The starting design is a nanobody directed at a fucose-specific lectin from Fusarium. All structures and binding effects described here come from computation, not experiment.

Target sequence: MTCTTSTPKDIASVQIDGKTYVFFVNKQDRLCYVHKTNDASLGDFSPKQIQLRSTKSDVKKPVQVKPGSQQIAAVAWVPKDKDGNPEKDQCQKNKWQIRVYSIGDENGRGYLQEACFGDDTKGDWTQGFLGSPDQKKEGHRRYVDDGSSLAAIGSRYQNLQVFVSGRGQNGLPKIEVHSYKDDHPDTWVNESIQEPLFTA

Starting nanobody: DVQLVESGGGVVQPGGSLRLSCVASGYIFSSYIMGWYRQAPGKEREKVAHITIDGRAYYADSAKGRFTISRDESKNTVYLQMNSLRPEDTAAYYCRALRPSTVESYWGQGTLVTVSS

The two are predicted to dock like this:
Amino acid sequence: MTCTTSTPKDIASVQIDGKTYVFFVNKQDRLCYVHKTNDASLGDFSPKQIQLRSTKSDVKKPVQVKPGSQQIAAVAWVPKDKDGNPEKDQCQKNKWQIRVYSIGDENGRGYLQEACFGDDTKGDWTQGFLGSPDQKKEGHRRYVDDGSSLAAIGSRYQNLQVFVSGRGQNGLPKIEVHSYKDDHPDTWVNESIQEPLFTA
Amino acid sequence: DVQLVESGGGVVQPGGSLRLSCVASGYIFSSYIMGWYRQAPGKEREKVAHITIDGRAYYADSAKGRFTISRDESKNTVYLQMNSLRPEDTAAYYCRALRPSTVESYWGQGTLVTVSS
Repeated sequence: MTCTTSTPKDIASVQIDGKTYVFFVNKQDRLCYVHKTNDASLGDFSPKQIQLRSTKSDVKKPVQVKPGSQQIAAVAWVPKDKDGNPEKDQCQKNKWQIRVYSIGDENGRGYLQEACFGDDTKGDWTQGFLGSPDQKKEGHRRYVDDGSSLAAIGSRYQNLQVFVSGRGQNGLPKIEVHSYKDDHPDTWVNESIQEPLFTA
Repeated sequence: DVQLVESGGGVVQPGGSLRLSCVASGYIFSSYIMGWYRQAPGKEREKVAHITIDGRAYYADSAKGRFTISRDESKNTVYLQMNSLRPEDTAAYYCRALRPSTVESYWGQGTLVTVSS
């Protein structure tokens, strides 16, 4: 498991649970990160590859990124109860979540994929709905144009969104907005931003 | 070793009430959306209701106004209060746990509800 030296073409970062995470794609097109405690020096970053745990197997899989598509977005949040207070685990520590978005490869077509990490994943990264085999079976892949950009926000499970730049069938620019809303917990919905891009 | 155990099913007359319970073990209950689904003989399983991590409830049209889903974090239990029961509510009722935004879900073994004269 040797990381070859290369300059990442994009990075994303989050701070959560007293730690700093910086995500990047390595030369083998695998999603990686470095992390440290917030109080530690910059020299204390520990590098890792993201390895996804499956619900069906103890074998973990790397996150393969489409060659040439190193765009990354990441978000982290502390889930809140209905009164707006931080949710706690059984040890009275704040719960926390991380989501990392990158571009997967389906025979040269890029699609949006999702890696999940949190207090409840027992130290493992897990496969999100976006980019999962179940999403492929249902024909609901979120394909991404070459050269697009990603951005993400997240503060609650009804405010988790990924923004992807692209072009519509009419050739005009658009931003696709992919939203997870827990009133429809088995799906993601998408909308497009177009008119504001024309009038700016 | 995530387990969901339903109880509270039975036979009831039209217009009657039942309260279903689902006790969860082997996971952090507060990390999951909890739901009730049902399957009548010869039909596909359908959602009846679900309740989010922060306690917001959502219902299928067939359940609105008659059924109430709730969760009790201290007992790791989700409930379905079913009022004004009709013969078409006859089905096996299943509890489900879903980790939001992921493909991770678990199902109980079900409890039978029969509504008949």

Numbering runs sequentially along each chain rather than following an antibody scheme. The nanobody's CDR1 lies against target K95 and D120, while CDR2 covers Y157, Q158, D182 and D183. CDR3 forms salt bridges with target D120 and D186 and contacts F129, Y180 and P185. Each trial changes the parent sequence, meaning the best design so far, and is compared with it. Changes are carried forward only where stated.

## Trial 1: L98Y+V103D

In CDR3, L98 rests on target P185 and V103 on F129. Predicted affinity rises, and both changes enter the parent sequence.

Y98 only grazes target F129, Y180 and P185, while D103 lies against G128 and F129 and hydrogen-bonds to S132, despite the nearby negative D134. The nanobody shifts, giving up some CDR1 contacts with target D120 and K95, but its I33 reaches Q158 and Y180, and its framework Y37 reaches D186. This new seating may explain the gain.

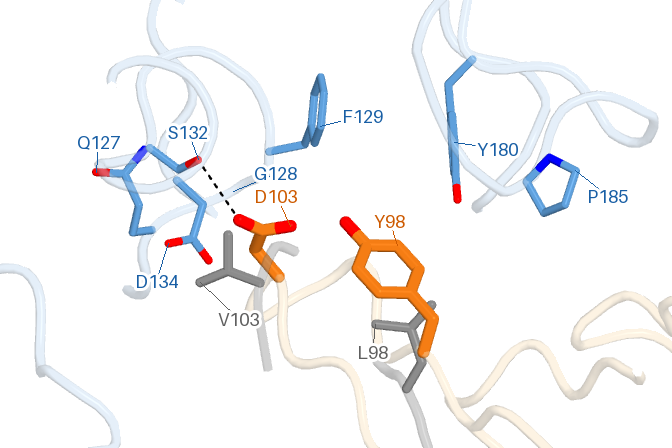
L98Y+V103D near target F129, S132 and P185, with old side chains gray, new ones orange and target residues blue. Each close-up shows one of several predicted models, with close polar atoms joined by dashes; the text counts only contacts that most of the models share.

## Trial 2: R96K+R99K

These CDR3 arginines form salt bridges, R96 with target D186 and R99 with D120, whose backbone it also hydrogen-bonds. The pair is expected to enhance affinity and joins the parent sequence.

K96 keeps its bridge. K99 retains the backbone bond and lies against D120 without bridging to it, and binder S31 regains a hydrogen bond to D120. Lysine's smaller tip may fit better while preserving charge.

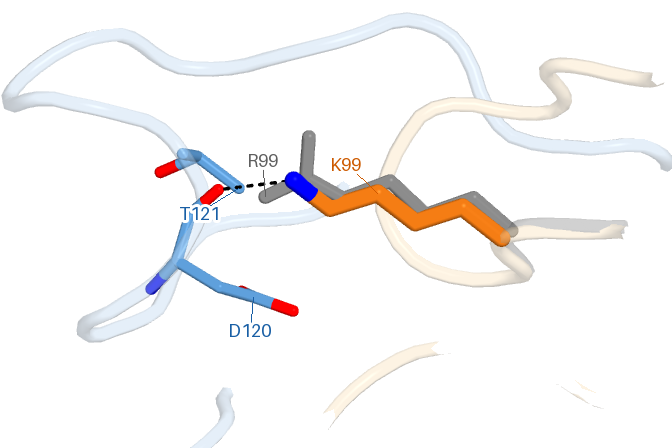
R99K beside target D120 and T121.

## Trial 3: K99P+S101D

K99 holds the target's D120 backbone, while S101, also in CDR3, hydrogen-bonds to D120 and, through its own backbone, to T126. The modelled interaction gets much weaker.

P99, which cannot donate a hydrogen bond, has no lasting contact. In a shifted pose, D101 forms a salt bridge with target R99 but sits near the negative E114. The bridge apparently cannot replace the lost grip on D120.

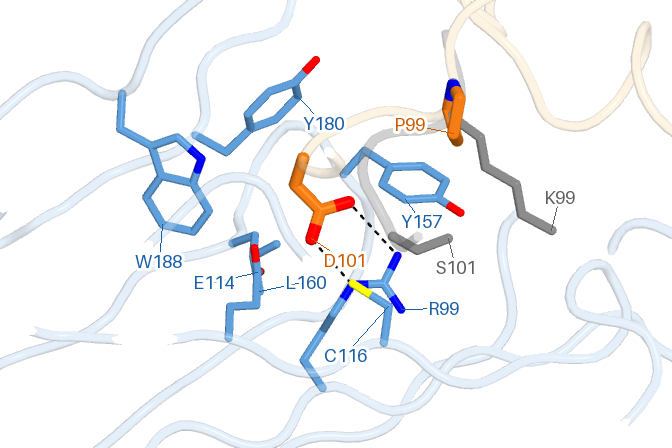
K99P+S101D near target R99, E114 and Y180, with the old binder laid onto the new pose.

## Trial 4: K99R+S101N

Both original residues hydrogen-bond to target D120. Replacing them is predicted to be very harmful.

The new arginine bridges to D120 and bonds to T126, but N101 moves to target R99, L160, Y180 and W188. The pose shifts and binder S31 loses D120, suggesting that asparagine does not fit serine's place.

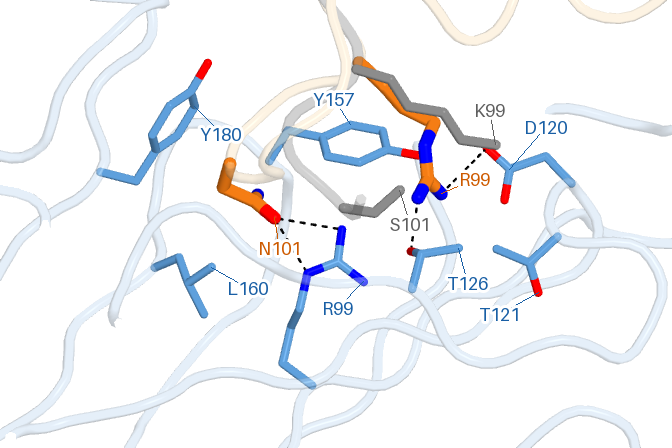
K99R+S101N near target R99, D120 and Y180, with the old binder laid onto the new pose.

## Trial 5: K99F+T102P

K99 contacts target D120, and T102, further along CDR3, rests on T126. Predicted affinity falls sharply.

F99 merely brushes target Y180, P102 skims Q127 to F129, and the nanobody moves. Losing a hydrogen-bond donor and stiffening the loop could both contribute.

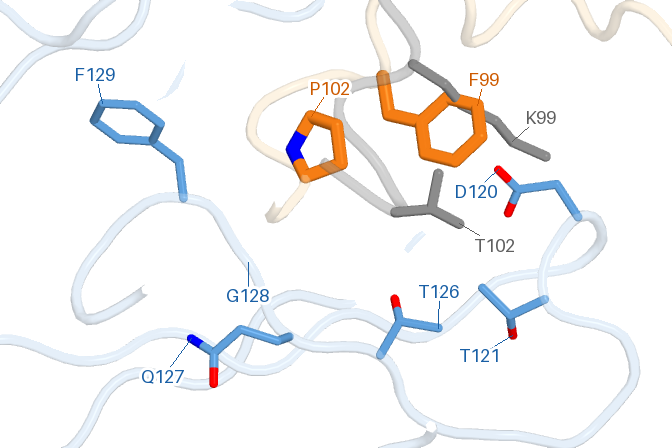
K99F+T102P near target D120, T126 and F129.

## Trial 6: K96R+S101D

K96 pairs with target D186, and S101 bonds to D120 and T126. These changes are predicted to destabilize the complex greatly.

No reliable pose emerges, so new contacts cannot be read. Repulsion between aspartate and target D120 is one possible cause.

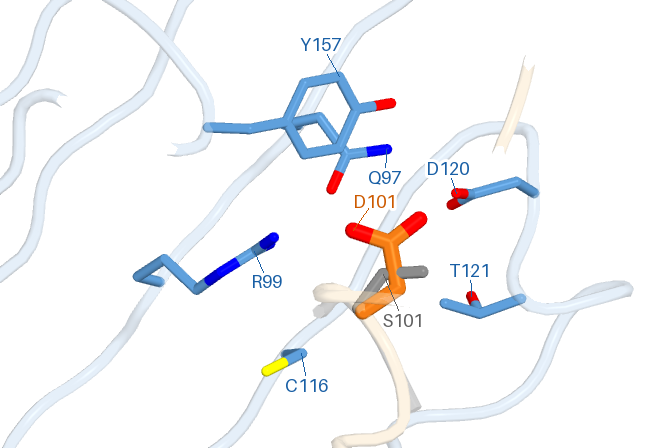
S101D near target R99 and D120, with the variant laid onto the earlier design's pose.

## Trial 7: Y98L+K99R

Y98 lightly touches target F129, Y180 and P185, and K99 holds D120. Restoring the starting residues is expected to reduce affinity.

L98 rests on P185 and the arginine bridges to D120, but the pose shifts. Binder I33 loses target Q158 and Y180, and binder Y37 loses D186, which may outweigh the added bridge.

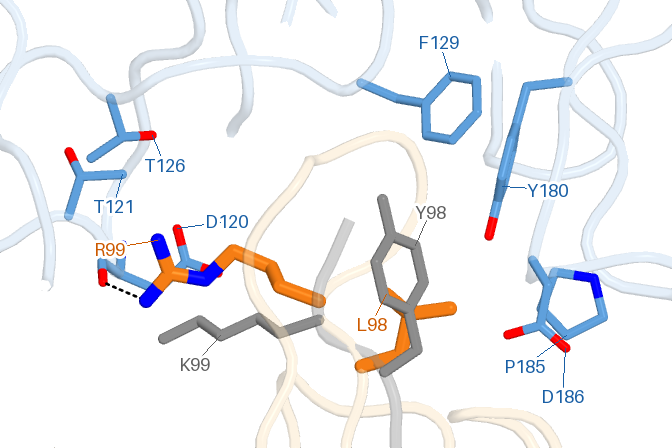
Y98L+K99R near target D120, Y180 and P185.

## Trial 8: S101T+D103S

S101 bonds to target D120 and T126, while D103 lies against G128 and F129. The modelled interaction weakens greatly.

T101 keeps both bonds, but S103 touches only G128. Binder K99 sits less snugly against D120, and binder P100 leaves Y157. These modest losses do not readily explain so large an effect.

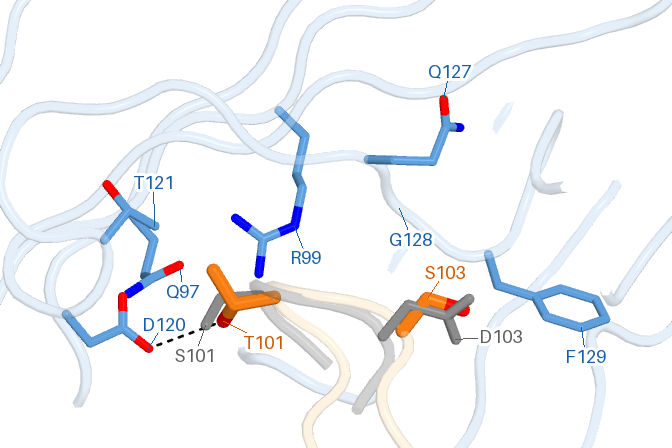
S101T+D103S near target D120, G128 and F129.

## Trial 9: K96R+Y98L

K96 bridges to target D186, and Y98 grazes F129, Y180 and P185. This reversion is predicted to be strongly harmful.

R96 keeps the bridge and L98 meets P185, yet the pose shifts with the same losses at binder I33 and Y37 as in trial 7. Both trials remove Y98, suggesting that its bulk supports the seating despite its light contacts.

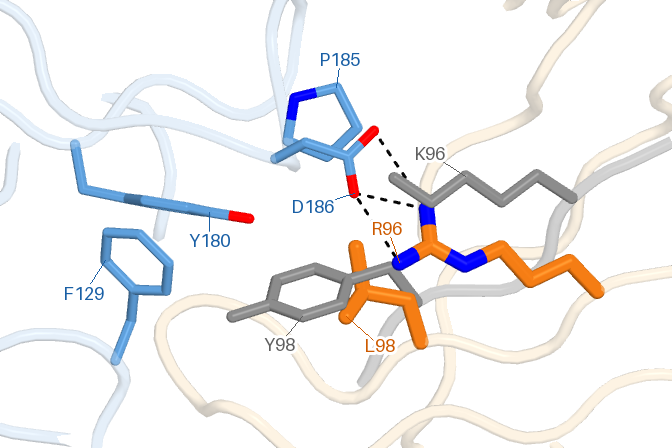
K96R+Y98L near target P185 and D186.

## Trial 10: I53M+Y58N

In CDR2, I53 rests on target Y157, while Y58 hydrogen-bonds to D182 and lies against D182 and D183. Predicted affinity falls steeply.

M53 still meets Y157, but N58 retains only D183, probably being too short to reach further. Binder T52 also loses D182, and binder D54 loses its salt bridge with target R156.

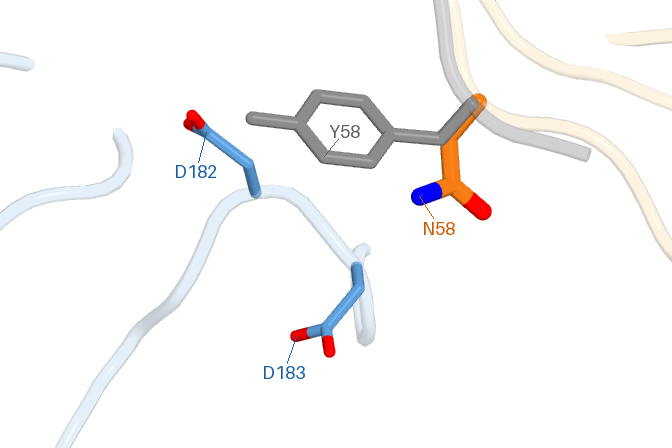
Y58N beside target D182 and D183.

## Trial 11: S101Y+D103N

S101 bonds to target D120 and T126, and D103 contacts G128 and F129. The pair is expected to reduce affinity greatly.

N103 keeps those neighbours, but Y101 settles against target W77, L160 and Y180. The pose shifts, breaking CDR1's hydrogen bonds to target K95 and D120. The ring probably cannot fit where serine sits.

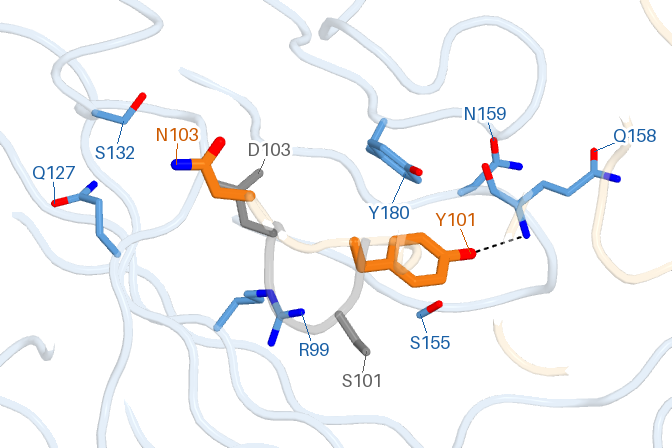
S101Y+D103N near target R99, Q158 and Y180, with the old binder laid onto the new pose.

## Trial 12: H50M+R56I

In CDR2, H50 hydrogen-bonds to the target's D182 backbone and touches D183 and P185, while R56 sits near the like-charged R156. The complex is predicted to be severely destabilized.

The model cannot place this variant with confidence. Losing histidine's hydrogen bond may cost more than any relief of charge repulsion returns.

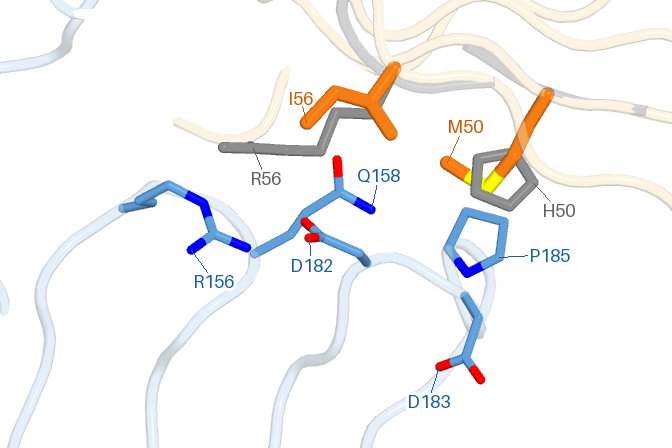
H50M+R56I near target R156 and D182, with the variant laid onto the earlier design's pose.

## Trial 13: S30W+S101L

S30 in CDR1 hydrogen-bonds to target K95, and S101 to D120 and T126. The modelled interaction becomes far weaker.

No dependable pose is found. Both changes put hydrophobic bulk in place of a small hydroxyl beside a charged partner, a plausible mismatch.

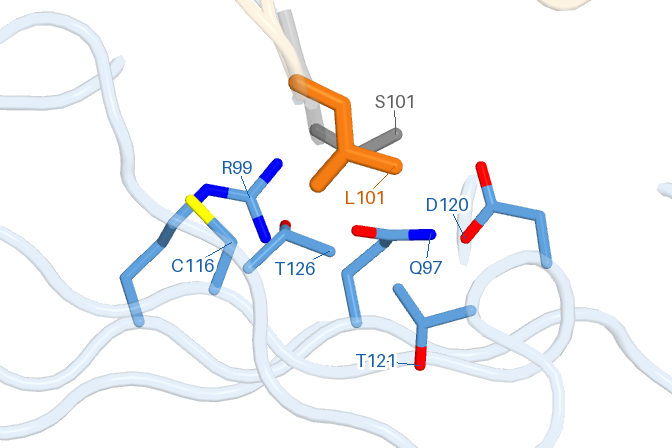
S101L near target D120 and T126.

## Trial 14: D54Q+K99Y

D54 in CDR2 forms a salt bridge with target R156, and K99 holds D120. These changes are predicted to be very harmful.

Q54 lies against target Y157 instead, Y99 finds no stable partner, and binder S31 loses D120. Each change removes a charge that complements the target, which likely explains the loss.

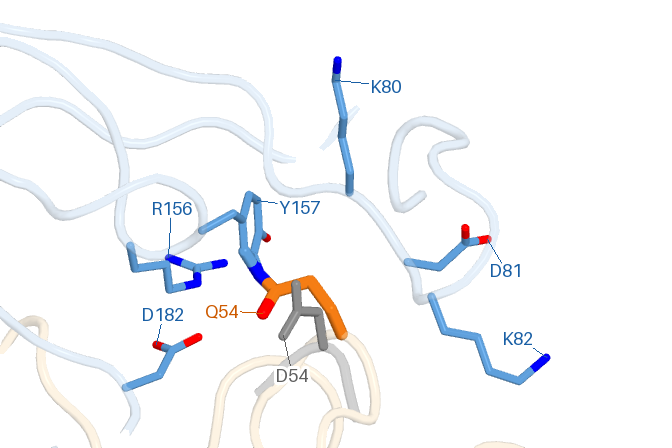
D54Q near target R156 and Y157.

## Trial 15: I33L+I53Y

I33 in CDR1 contacts target Q158, Y180 and P185, and I53 rests on Y157. Predicted affinity falls.

L33 loses Y180. Y53 keeps Y157, reaches target E87 and hydrogen-bonds to the K80 backbone. Those additions may not offset leucine's poorer fit, though the two effects cannot be separated.

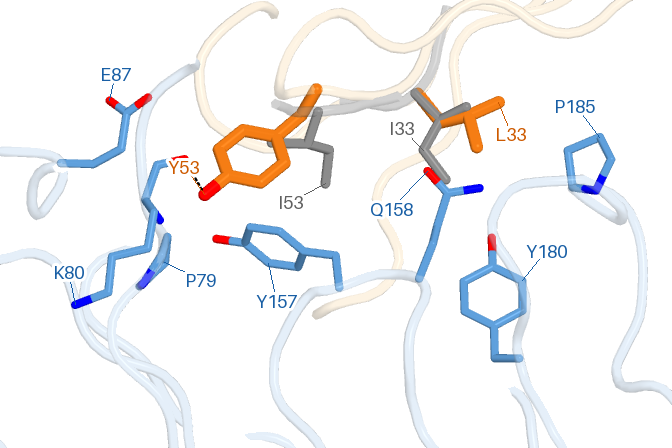
I33L+I53Y near target K80, Y157 and Y180.

## Trial 16: K99R+S101G

K99 and S101 both hydrogen-bond to target D120. A large reduction in affinity is expected.

The arginine bridges to D120, but G101 makes only glancing contacts. The pose shifts, and binder I33 leaves target Q158 and Y180. Glycine has no hydroxyl and adds flexibility, so small size alone seems insufficient here.

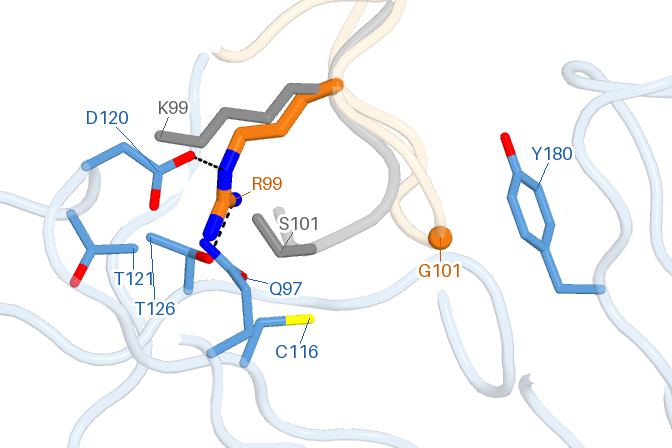
K99R+S101G near target D120, T126 and Y180, with the old binder laid onto the new pose.

## Trial 17: T102Y+D103Q

T102 rests on target T126, and D103 on G128 and F129. The pair is predicted to destabilize the complex strongly.

Y102 hydrogen-bonds to target Q97 and touches C116, while Q103 bonds to S132. However, binder S31 loses D120, and framework Y37 and K47 lose their close fit with D186 and P185. The larger side chains may gain locally while loosening the wider interface.

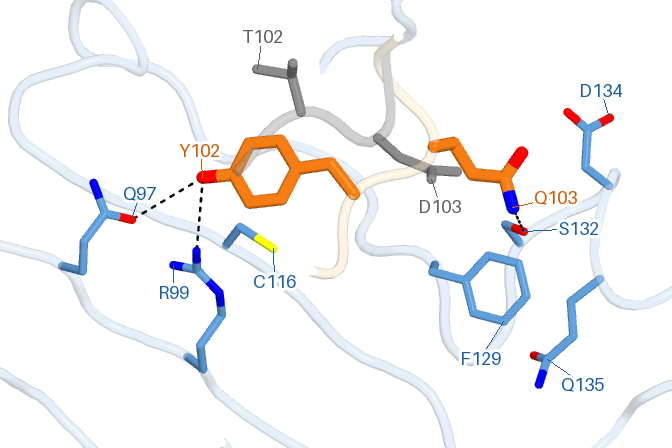
T102Y+D103Q near target Q97, C116 and S132.

## Trial 18: I33P+Y58H

I33 contacts target Q158, Y180 and P185, while Y58 bonds to D182 and touches D183. The modelled interaction gets much weaker.

P33 trades Q158 and Y180 for D182, H58 keeps only D183, and CDR1's hydrogen bonds rearrange. As with asparagine in trial 10, the shorter residue at 58 appears unable to reach D182.

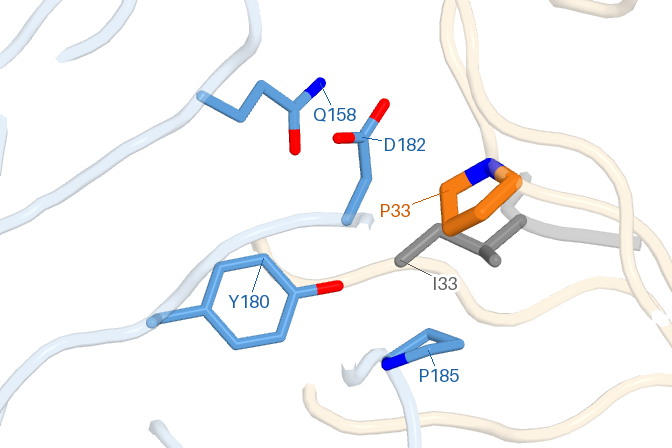
I33P near target Q158, Y180, D182 and P185.

## The best design

The best design comes from trial 2 and carries R96K+L98Y+R99K+V103D. It is expected to bind more tightly than the start, and its interface is modelled with confidence.

Final nanobody: DVQLVESGGGVVQPGGSLRLSCVASGYIFSSYIMGWYRQAPGKEREKVAHITIDGRAYYADSAKGRFTISRDESKNTVYLQMNSLRPEDTAAYYCKAYKPSTDESYWGQGTLVTVSS

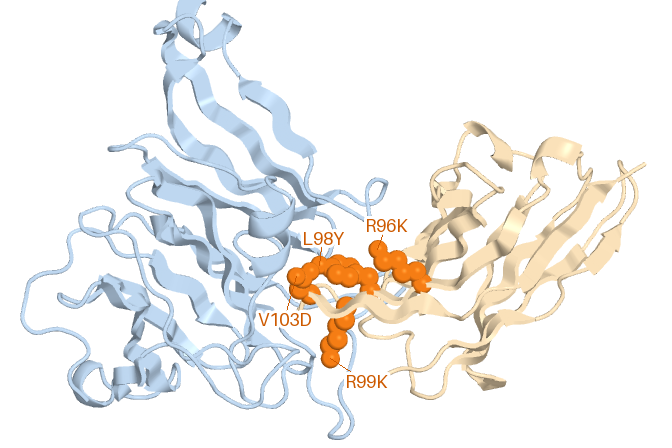
The final complex, with the target pale blue, the binder pale orange and side chains that differ from the start as orange spheres.

## What the target wants

Because every change is tested in a pair, preferences at single positions are inferences. The predictions favor a binder that engages two acidic regions of the target. At D120, they favor lysine at binder position 99 and serines at 31 and 101 as hydrogen-bond donors. Along D182 to D186, they favor histidine at 50, a long tyrosine at 58 and lysine at 96, supported by framework Y37 and K47.

Elsewhere, the preferred binder has isoleucines at 33 and 53 against target Y180 and Y157, and tyrosine at 98, which may set the pose. Serine at 30 and aspartate at 54 suit the target's positive K95 and R156, while compact T102 and D103 follow its T126 to F129 loop.

The predictions argue against proline or aromatic residues at 99, replacing serine at 101, shortening the side chain at 58, and enlarging 102 and 103 together. They also disfavor gaining a local salt bridge or hydrogen bond at the expense of the wider seating held by binder S31, I33 and Y37.